Mutations in an antibody Fv against a glutaredoxin domain-containing protein from Bacillaceae

Target, glutaredoxin domain-containing protein (possibly one domain of it): MSTSIIVYTQQSCSHCHRQMEWMNKKHIPFEERDISNEDCRNEFLDLEGKGTPLTLLKSKNTNEIITGFNEKMLAKRLLLD
Starting antibody Fv, heavy chain H: and light chain L:, each numbered sequentially: VH: EVQLQQSGPDLVKPGASVKISCKTSGYTFTDYFMHWVKQSHGKSLEWIGGIYPKDGSASYNQKFKDKATMTVDKSSSTGYMELRSLTSEDSAVYYCTREEVSEEGYIGLGYWGQGTLVTVSS VL: DIQMTQTTSSLSASLGDRVTITCSASQGVGIFLNWYQQKPDGTVKLLIYYSDDLASGVPSRFSGSGSGTDYSLTISNLEPEDIATYYCQQILLPPYTFGGGTKLEIK

Predicted starting complex, target first:
Amino acid sequence: MSTSIIVYTQQSCSHCHRQMEWMNKKHIPFEERDISNEDCRNEFLDLEGKGTPLTLLKSKNTNEIITGFNEKMLAKRLLLD
Amino acid sequence: EVQLQQSGPDLVKPGASVKISCKTSGYTFTDYFMHWVKQSHGKSLEWIGGIYPKDGSASYNQKFKDKATMTVDKSSSTGYMELRSLTSEDSAVYYCTREEVSEEGYIGLGYWGQGTLVTVSS
Amino acid sequence: DIQMTQTTSSLSASLGDRVTITCSASQGVGIFLNWYQQKPDGTVKLLIYYSDDLASGVPSRFSGSGSGTDYSLTISNLEPEDIATYYCQQILLPPYTFGGGTKLEIK
Repeated sequence: MSTSIIVYTQQSCSHCHRQMEWMNKKHIPFEERDISNEDCRNEFLDLEGKGTPLTLLKSKNTNEIITGFNEKMLAKRLLLD
Repeated sequence: EVQLQQSGPDLVKPGASVKISCKTSGYTFTDYFMHWVKQSHGKSLEWIGGIYPKDGSASYNQKFKDKATMTVDKSSSTGYMELRSLTSEDSAVYYCTREEVSEEGYIGLGYWGQGTLVTVSS
Repeated sequence: DIQMTQTTSSLSASLGDRVTITCSASQGVGIFLNWYQQKPDGTVKLLIYYSDDLASGVPSRFSGSGSGTDYSLTISNLEPEDIATYYCQQILLPPYTFGGGTKLEIK
């Protein structure tokens, strides 16, 4: 039943830094996947989002993506549940 | 009203160093990456690197790692780039730029300074 | 490094023409391709991001297309203020390399 959280990032991405700072402050565990790494990049390119940060919420049989640092959407999905 | 105002042109000798400033206004300096771009006369643009002013973290094009050093002064909302061991190949216009973002994330170099001409000659 | 190639370095066209500028990448960059305009006075602005999205304030006569390795910028109705040099840039993988530029002149 646990949801795993992956954040795809680029190094020159201020919203990537801001999202990870926000998630750390809220004690939300996540895995960062920097798309400079080829495997992480291939995973990222296979998703339907556009830019970074891209947040992947994985549960047992479902995947949901959140494009960009949308603090309201992230709080709704990650804290109110 | 986002503005990036660069220091004026420099004429320098080979082997010297130069430090270019980029004073910003119209936004929160620490919220966005600043990038630097080189344009040699009659040539394309080259990405030098980017720096995040909040914590000073930087990434460099490997080509410029031993040539350029980017720094910031948060109290004056000013970025700097120092070029060392100058040769004639360093003669160029240098731009500071600010990251542009949309609701979808990072989208590129949305705001550009006016450029700083560096001329290396003896 | 990903190499970006604009094979046409200079292009002349008449006012009102439809103009297409091309750019190719040495490896796939997906949608992560931008276009910039540099005016003769040196001012630079972002025109197109993510291959085909117009940046804020850019006239609708500009459009972008392409994916993978082959991209183009189109100006559907050339105007005097479009005299500039146009650069592509990939933003997928550092170093974020630019094309060599295409200088557009109006005859």

The structures and binding effects described here are all computed, not measured, and should not be taken as experimental findings.

1. What does H:H35→Y do in CDR-H1, where the histidine only just reaches the target's loop residue S12? The mutant ranks worse than the starting design, which stays the running best. The new tyrosine packs against S12 and its side chain hydrogen-bonds to the S12 backbone, so it gains contacts without a predicted benefit. The contacts do not explain the loss.

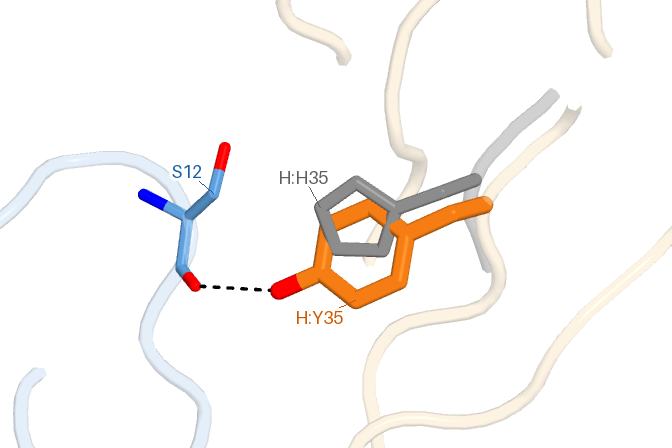
Close-up of H:H35→Y near the target's S12, with the old side chain in gray, the new one in orange and target residues in blue. Here and below, any dashes link polar atoms that lie close in one sampled model; the description keeps to bonds found in a majority of the models.

2. What if three positions change together, H:E99→R + L:F32→G + L:L92→Q? In CDR-H3, H:E99 packs on the target's helix residue S14 and hydrogen-bonds to both its side chain and its backbone. In the light chain, L:F32 packs on F44, L45 and K50, and L:L92 on R41 and L45. The mutant is predicted to bind far worse, and the running best is unchanged. The model settles on no trustworthy placement for it, so there are no new contacts to read. Losing two hydrophobic side chains and reversing a charge may all contribute, but the mutations cannot be separated.

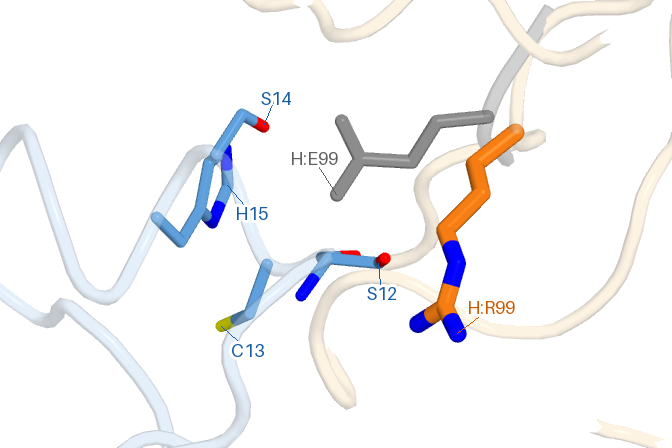
Close-up of H:E99→R, with the mutant laid onto the earlier design's pose, near the target's S12, C13, S14 and H15.

3. How does the antibody respond to H:D31→N + H:E99→H + L:Y50→Q? The backbone of H:D31 hydrogen-bonds to S14, H:E99 holds S14 as before, and L:Y50 in CDR-L2 packs on the target's K50. A predicted loss follows, and the starting design remains the running best. H:N31 now packs on R18, and L:Q50 still packs on K50 while its side chain hydrogen-bonds to the K50 backbone. H:H99, however, has no lasting contact with the target. The missing grip on S14 may matter most, though three mutations came together.

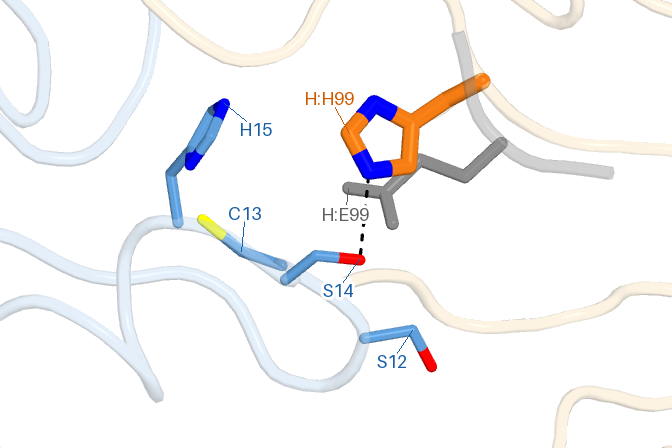
Close-up of H:E99→H near the target's S12, C13, S14 and H15.

4. Is the negative charge at H:99 enough by itself, as in H:E99→D? The glutamate it replaces packs on S14 and bonds to its side chain and backbone. This mutant ranks far worse, so it is not carried forward. The aspartate keeps one hydrogen bond to S14 but loses the packing and the bond to the backbone. Since the charge is the same, the likely reason is length: aspartate is shorter and reaches less of S14.

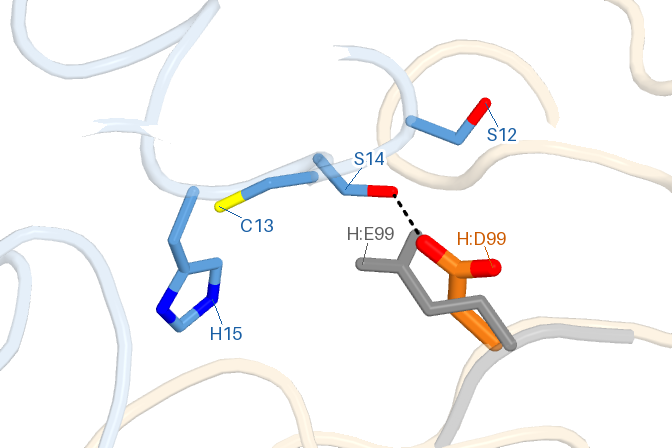
Close-up of H:E99→D near the target's S12, C13, S14 and H15.

5. What follows from H:V101→D, also in CDR-H3, where the valine packs on the target's H15? The prediction is for worse binding, and the running best stands. The aspartate hardly meets H15, and nearby H:E104 loses its packing on K50 and T67. A new backbone hydrogen bond from H:S102 to H15 does not make up for this. A small hydrophobic side chain probably suits this contact better than a charged one.

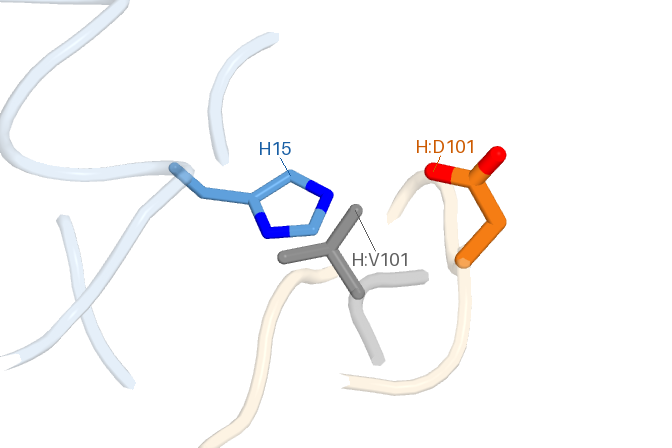
Close-up of H:V101→D near the target's H15, with the old binder laid onto the new pose.

6. What does H:Y32→H + H:F33→D + H:Y106→M change? H:Y32 lies at the edge of S14. H:F33 packs on S12, C13, S14 and H17, and H:Y106 packs on C13 while its backbone pairs with that of T52. The mutant ranks far worse and is set aside. H:D33 keeps packing on S12 and S14 and its side chain bonds to the C13 backbone, but it no longer reaches H17. H:M106 makes only slight contact with S12 and T52, and H:D55 now sits near the target's E21, a like charge. Replacing two aromatic side chains probably costs packing, but no single mutation can be blamed.

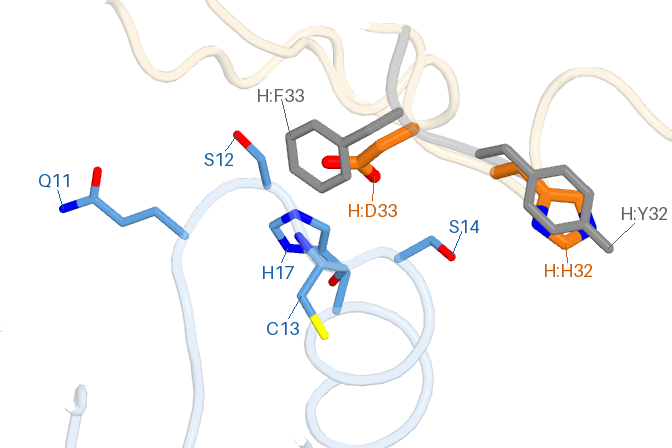
Close-up of H:F33→D and H:Y32→H near the target's Q11, S12, C13, S14 and H17.

7. Does a hydroxyl group matter at L:32, as in L:F32→Y? The phenylalanine, in CDR-L1, packs on F44, L45 and K50. The mutant is predicted to bind better and becomes the running best. The tyrosine still packs on F44 and L45, and its side chain now hydrogen-bonds to the backbones of G49 and G51. L:Y50 also gains packing on G51. The likely gain is polar bonding added to a ring that remains in place.

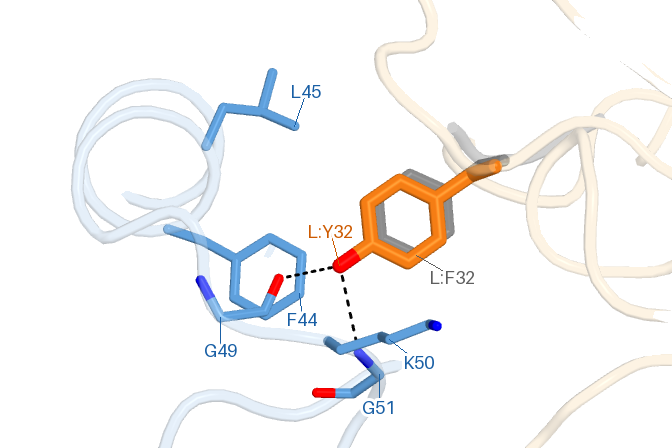
Close-up of L:F32→Y near the target's F44, L45, G49, K50 and G51.

8. What is the effect of H:G105→E + L:Y50→F on this new background? H:G105 barely meets T52, while L:Y50 packs on K50 and G51. The result is a large predicted loss, and the L:Y32 design stays the running best. L:F50 packs just as the tyrosine did. H:E105 packs on T67, while its neighbor H:E104 moves its contacts toward G68 and F69 and loses its packing on K50. The backbone bond from H:D31 to S14 also goes. A bulky charged residue in place of glycine may disturb this loop, but the pair was not tested apart.

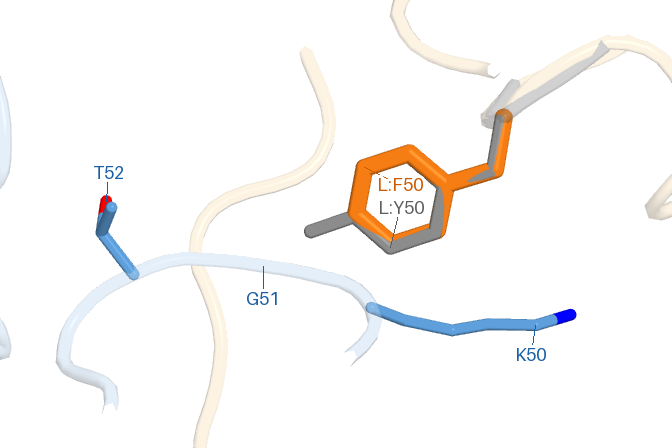
Close-up of L:Y50→F near the target's K50, G51 and T52.

9. Can polar groups serve at three sites, as in H:F33→Y + H:Y106→D + L:P94→T? H:F33 packs on S12, C13, S14 and H17, the backbone of H:Y106 pairs with that of T52, and L:P94 only grazes Q11. The mutant ranks about level with the running best, which is kept. H:Y33 retains all the packing and adds a side-chain bond to H17 and a backbone bond to S14. H:D106 packs on C13 and bonds to the S14 backbone but loses the pairing with T52. L:T94 packs on and bonds to Q11, while H:D31 loses its bond to S14. Gains and losses may simply cancel.

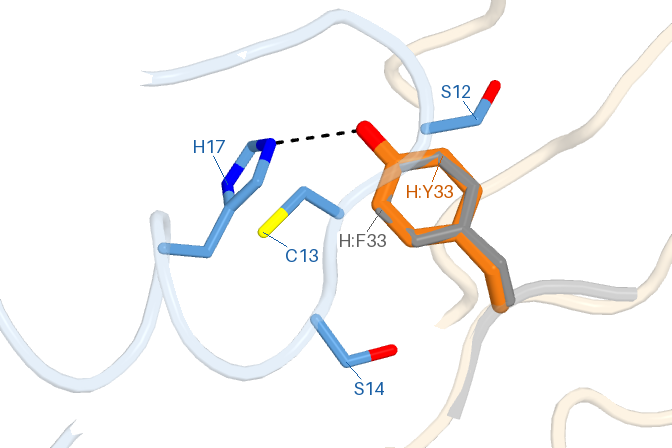
Close-up of H:F33→Y near the target's S12, C13, S14 and H17.

10. What do H:Y106→F + L:L92→V do together? The backbone of H:Y106 pairs with that of T52. L:L92, in CDR-L3, packs on R41 and L45, and its backbone bonds to Q10. A predicted gain makes this mutant the running best. H:F106 keeps the T52 pairing and packs on C13, while L:V92 keeps only R41. L:Y96 picks up a hydrogen bond to Q10. Because the smaller valine loses contacts, the gain may come from the heavy chain, but this pair does not prove it.

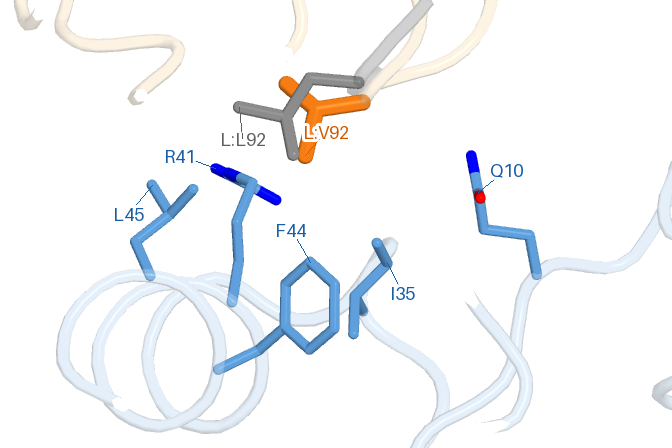
Close-up of L:L92→V near the target's Q10, I35, R41, F44 and L45.

11. What happens if L:32 goes back, L:Y32→F, with H:F106 and L:V92 in place? The tyrosine packs on F44, L45 and G51 and its side chain bonds to the G51 backbone. The mutant ranks far worse, so L:Y32 is retained. The phenylalanine packs on F44, K50 and G51 but loses L45 and the hydrogen bond, which it has no hydroxyl to make. That lost bond is a plausible cause on this background.

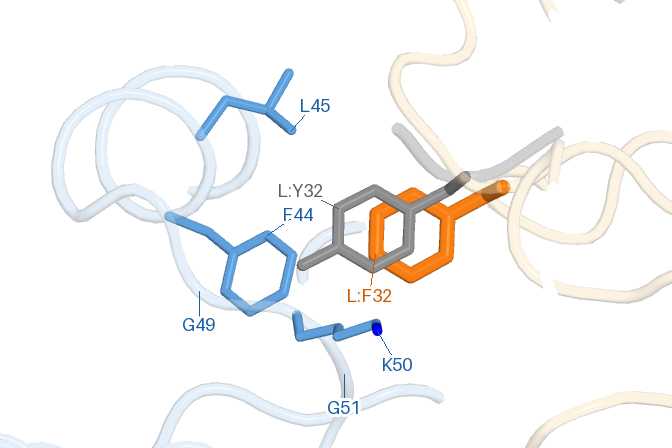
Close-up of L:Y32→F near the target's F44, L45, G49, K50 and G51.

12. Does L:G28→S matter, at a CDR-L1 position that just brushes L45? The mutant ranks about the same, and the running best does not change. The serine brushes L45 in the same way, and L:V92 gains packing on F44. So slight a contact probably leaves little to win or lose.

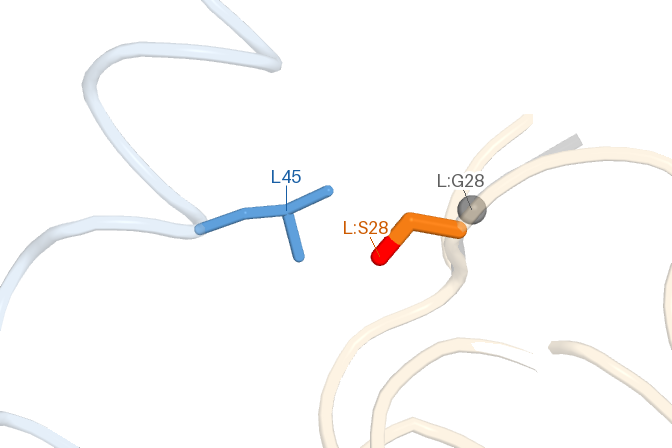
Close-up of L:G28→S near the target's L45.

13. What if L:Y32→F + L:V92→L + L:P94→E are combined? L:Y32 packs on F44, L45 and G51 and bonds to the G51 backbone, L:V92 packs on R41, and L:P94 has no lasting contact. This mutant is predicted to bind better and replaces the running best. L:F32 now packs on F44, L45, K50 and G51. L:L92 packs on R41, F44 and L45, and its backbone bonds to Q10. The side chain of L:E94 hydrogen-bonds to S12, both side chain and backbone, and H:E104 forms a salt bridge with K50. Fuller hydrophobic packing and the new polar contact may both help, but their shares are unknown.

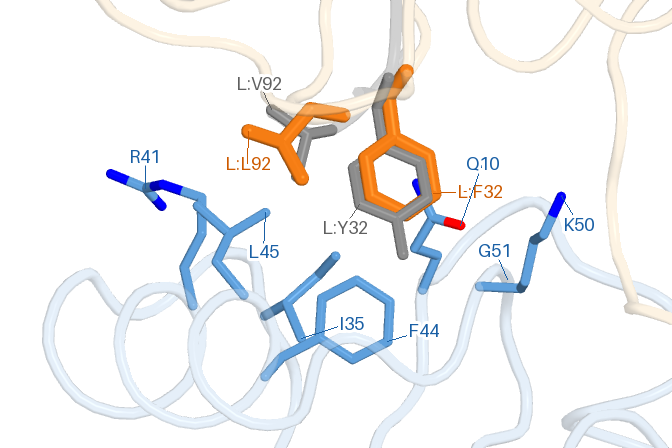
Close-up of L:Y32→F and L:V92→L near the target's Q10, I35, R41, F44, L45, K50 and G51.

14. Is the hydroxyl of H:S57 needed, given H:S57→A in CDR-H2? The serine makes only marginal contact with H17. The mutant ranks about the same, and the running best stays. The alanine meets H17 just as lightly, so the hydroxyl probably contributes little here.

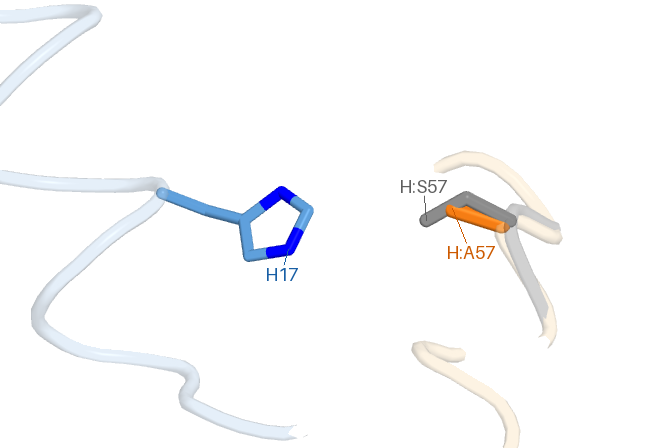
Close-up of H:S57→A near the target's H17.

15. How does the design take H:D55→Y + H:E99→S + L:L92→W? H:D55 lies at the edge of H17, H:E99 packs on and bonds to S14, and L:L92 packs on R41, F44 and L45 with a backbone bond to Q10. The mutant ranks far worse and is not adopted. The model again gives no reliable placement, so the new contacts cannot be described. Serine is too short to replace glutamate's reach, which may contribute, but the three effects are not separable.

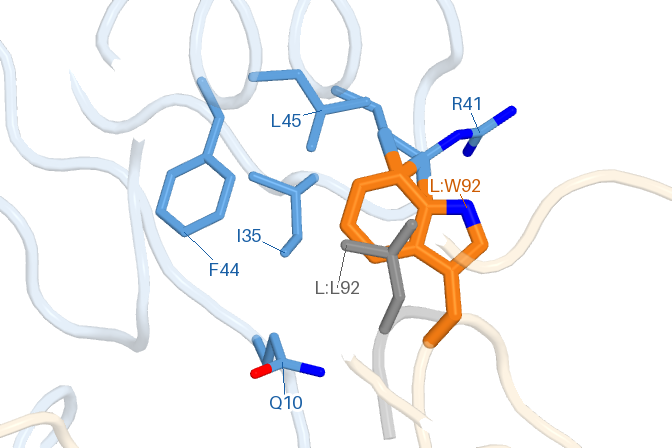
Close-up of L:L92→W near the target's Q10, I35, R41, F44 and L45.

The best design overall is the mutant from question 13. It differs from the start only by H:Y106→F + L:P94→E, since L:32 and L:92 are back to their original residues, and it is predicted to bind far better than the start.

Best design: VH: EVQLQQSGPDLVKPGASVKISCKTSGYTFTDYFMHWVKQSHGKSLEWIGGIYPKDGSASYNQKFKDKATMTVDKSSSTGYMELRSLTSEDSAVYYCTREEVSEEGFIGLGYWGQGTLVTVSS VL: DIQMTQTTSSLSASLGDRVTITCSASQGVGIFLNWYQQKPDGTVKLLIYYSDDLASGVPSRFSGSGSGTDYSLTISNLEPEDIATYYCQQILLEPYTFGGGTKLEIK

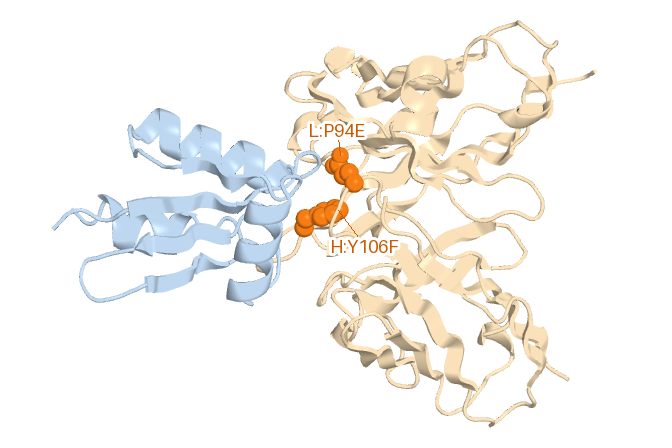
The whole final complex, with the target in pale blue, the binder in pale orange and the side chains that differ from the start as orange spheres.

What does this target want from a binder? The predictions favor a glutamate at H:99, long enough to hold S14: aspartate alone costs a great deal, and arginine, histidine and serine all appear in losing combinations. They favor a small hydrophobic residue at H:101 against H15, and an aromatic one at H:33 over S12, C13, S14 and H17, where tyrosine appears in a level combination and aspartate in a losing one.

On the light chain, L:32 favors an aromatic ring against F44 and L45. Whether tyrosine or phenylalanine is better depends on the surrounding residues. Leucine at L:92 suits the patch of R41, F44 and L45; valine is tolerated in one winning pair, while glutamine and tryptophan occur only in losing sets. Phenylalanine at H:106 and glutamate at L:94, which reaches S12, both belong to the best design, but neither was tested alone.

What is best avoided? The predictions speak against shortening H:E99, placing a charge at H:101, and putting tyrosine at H:35 even though it adds contacts. More tentatively, they warn against glutamate at H:105. Positions that only brush the target, such as L:28 and H:57, offer little in the changes seen here.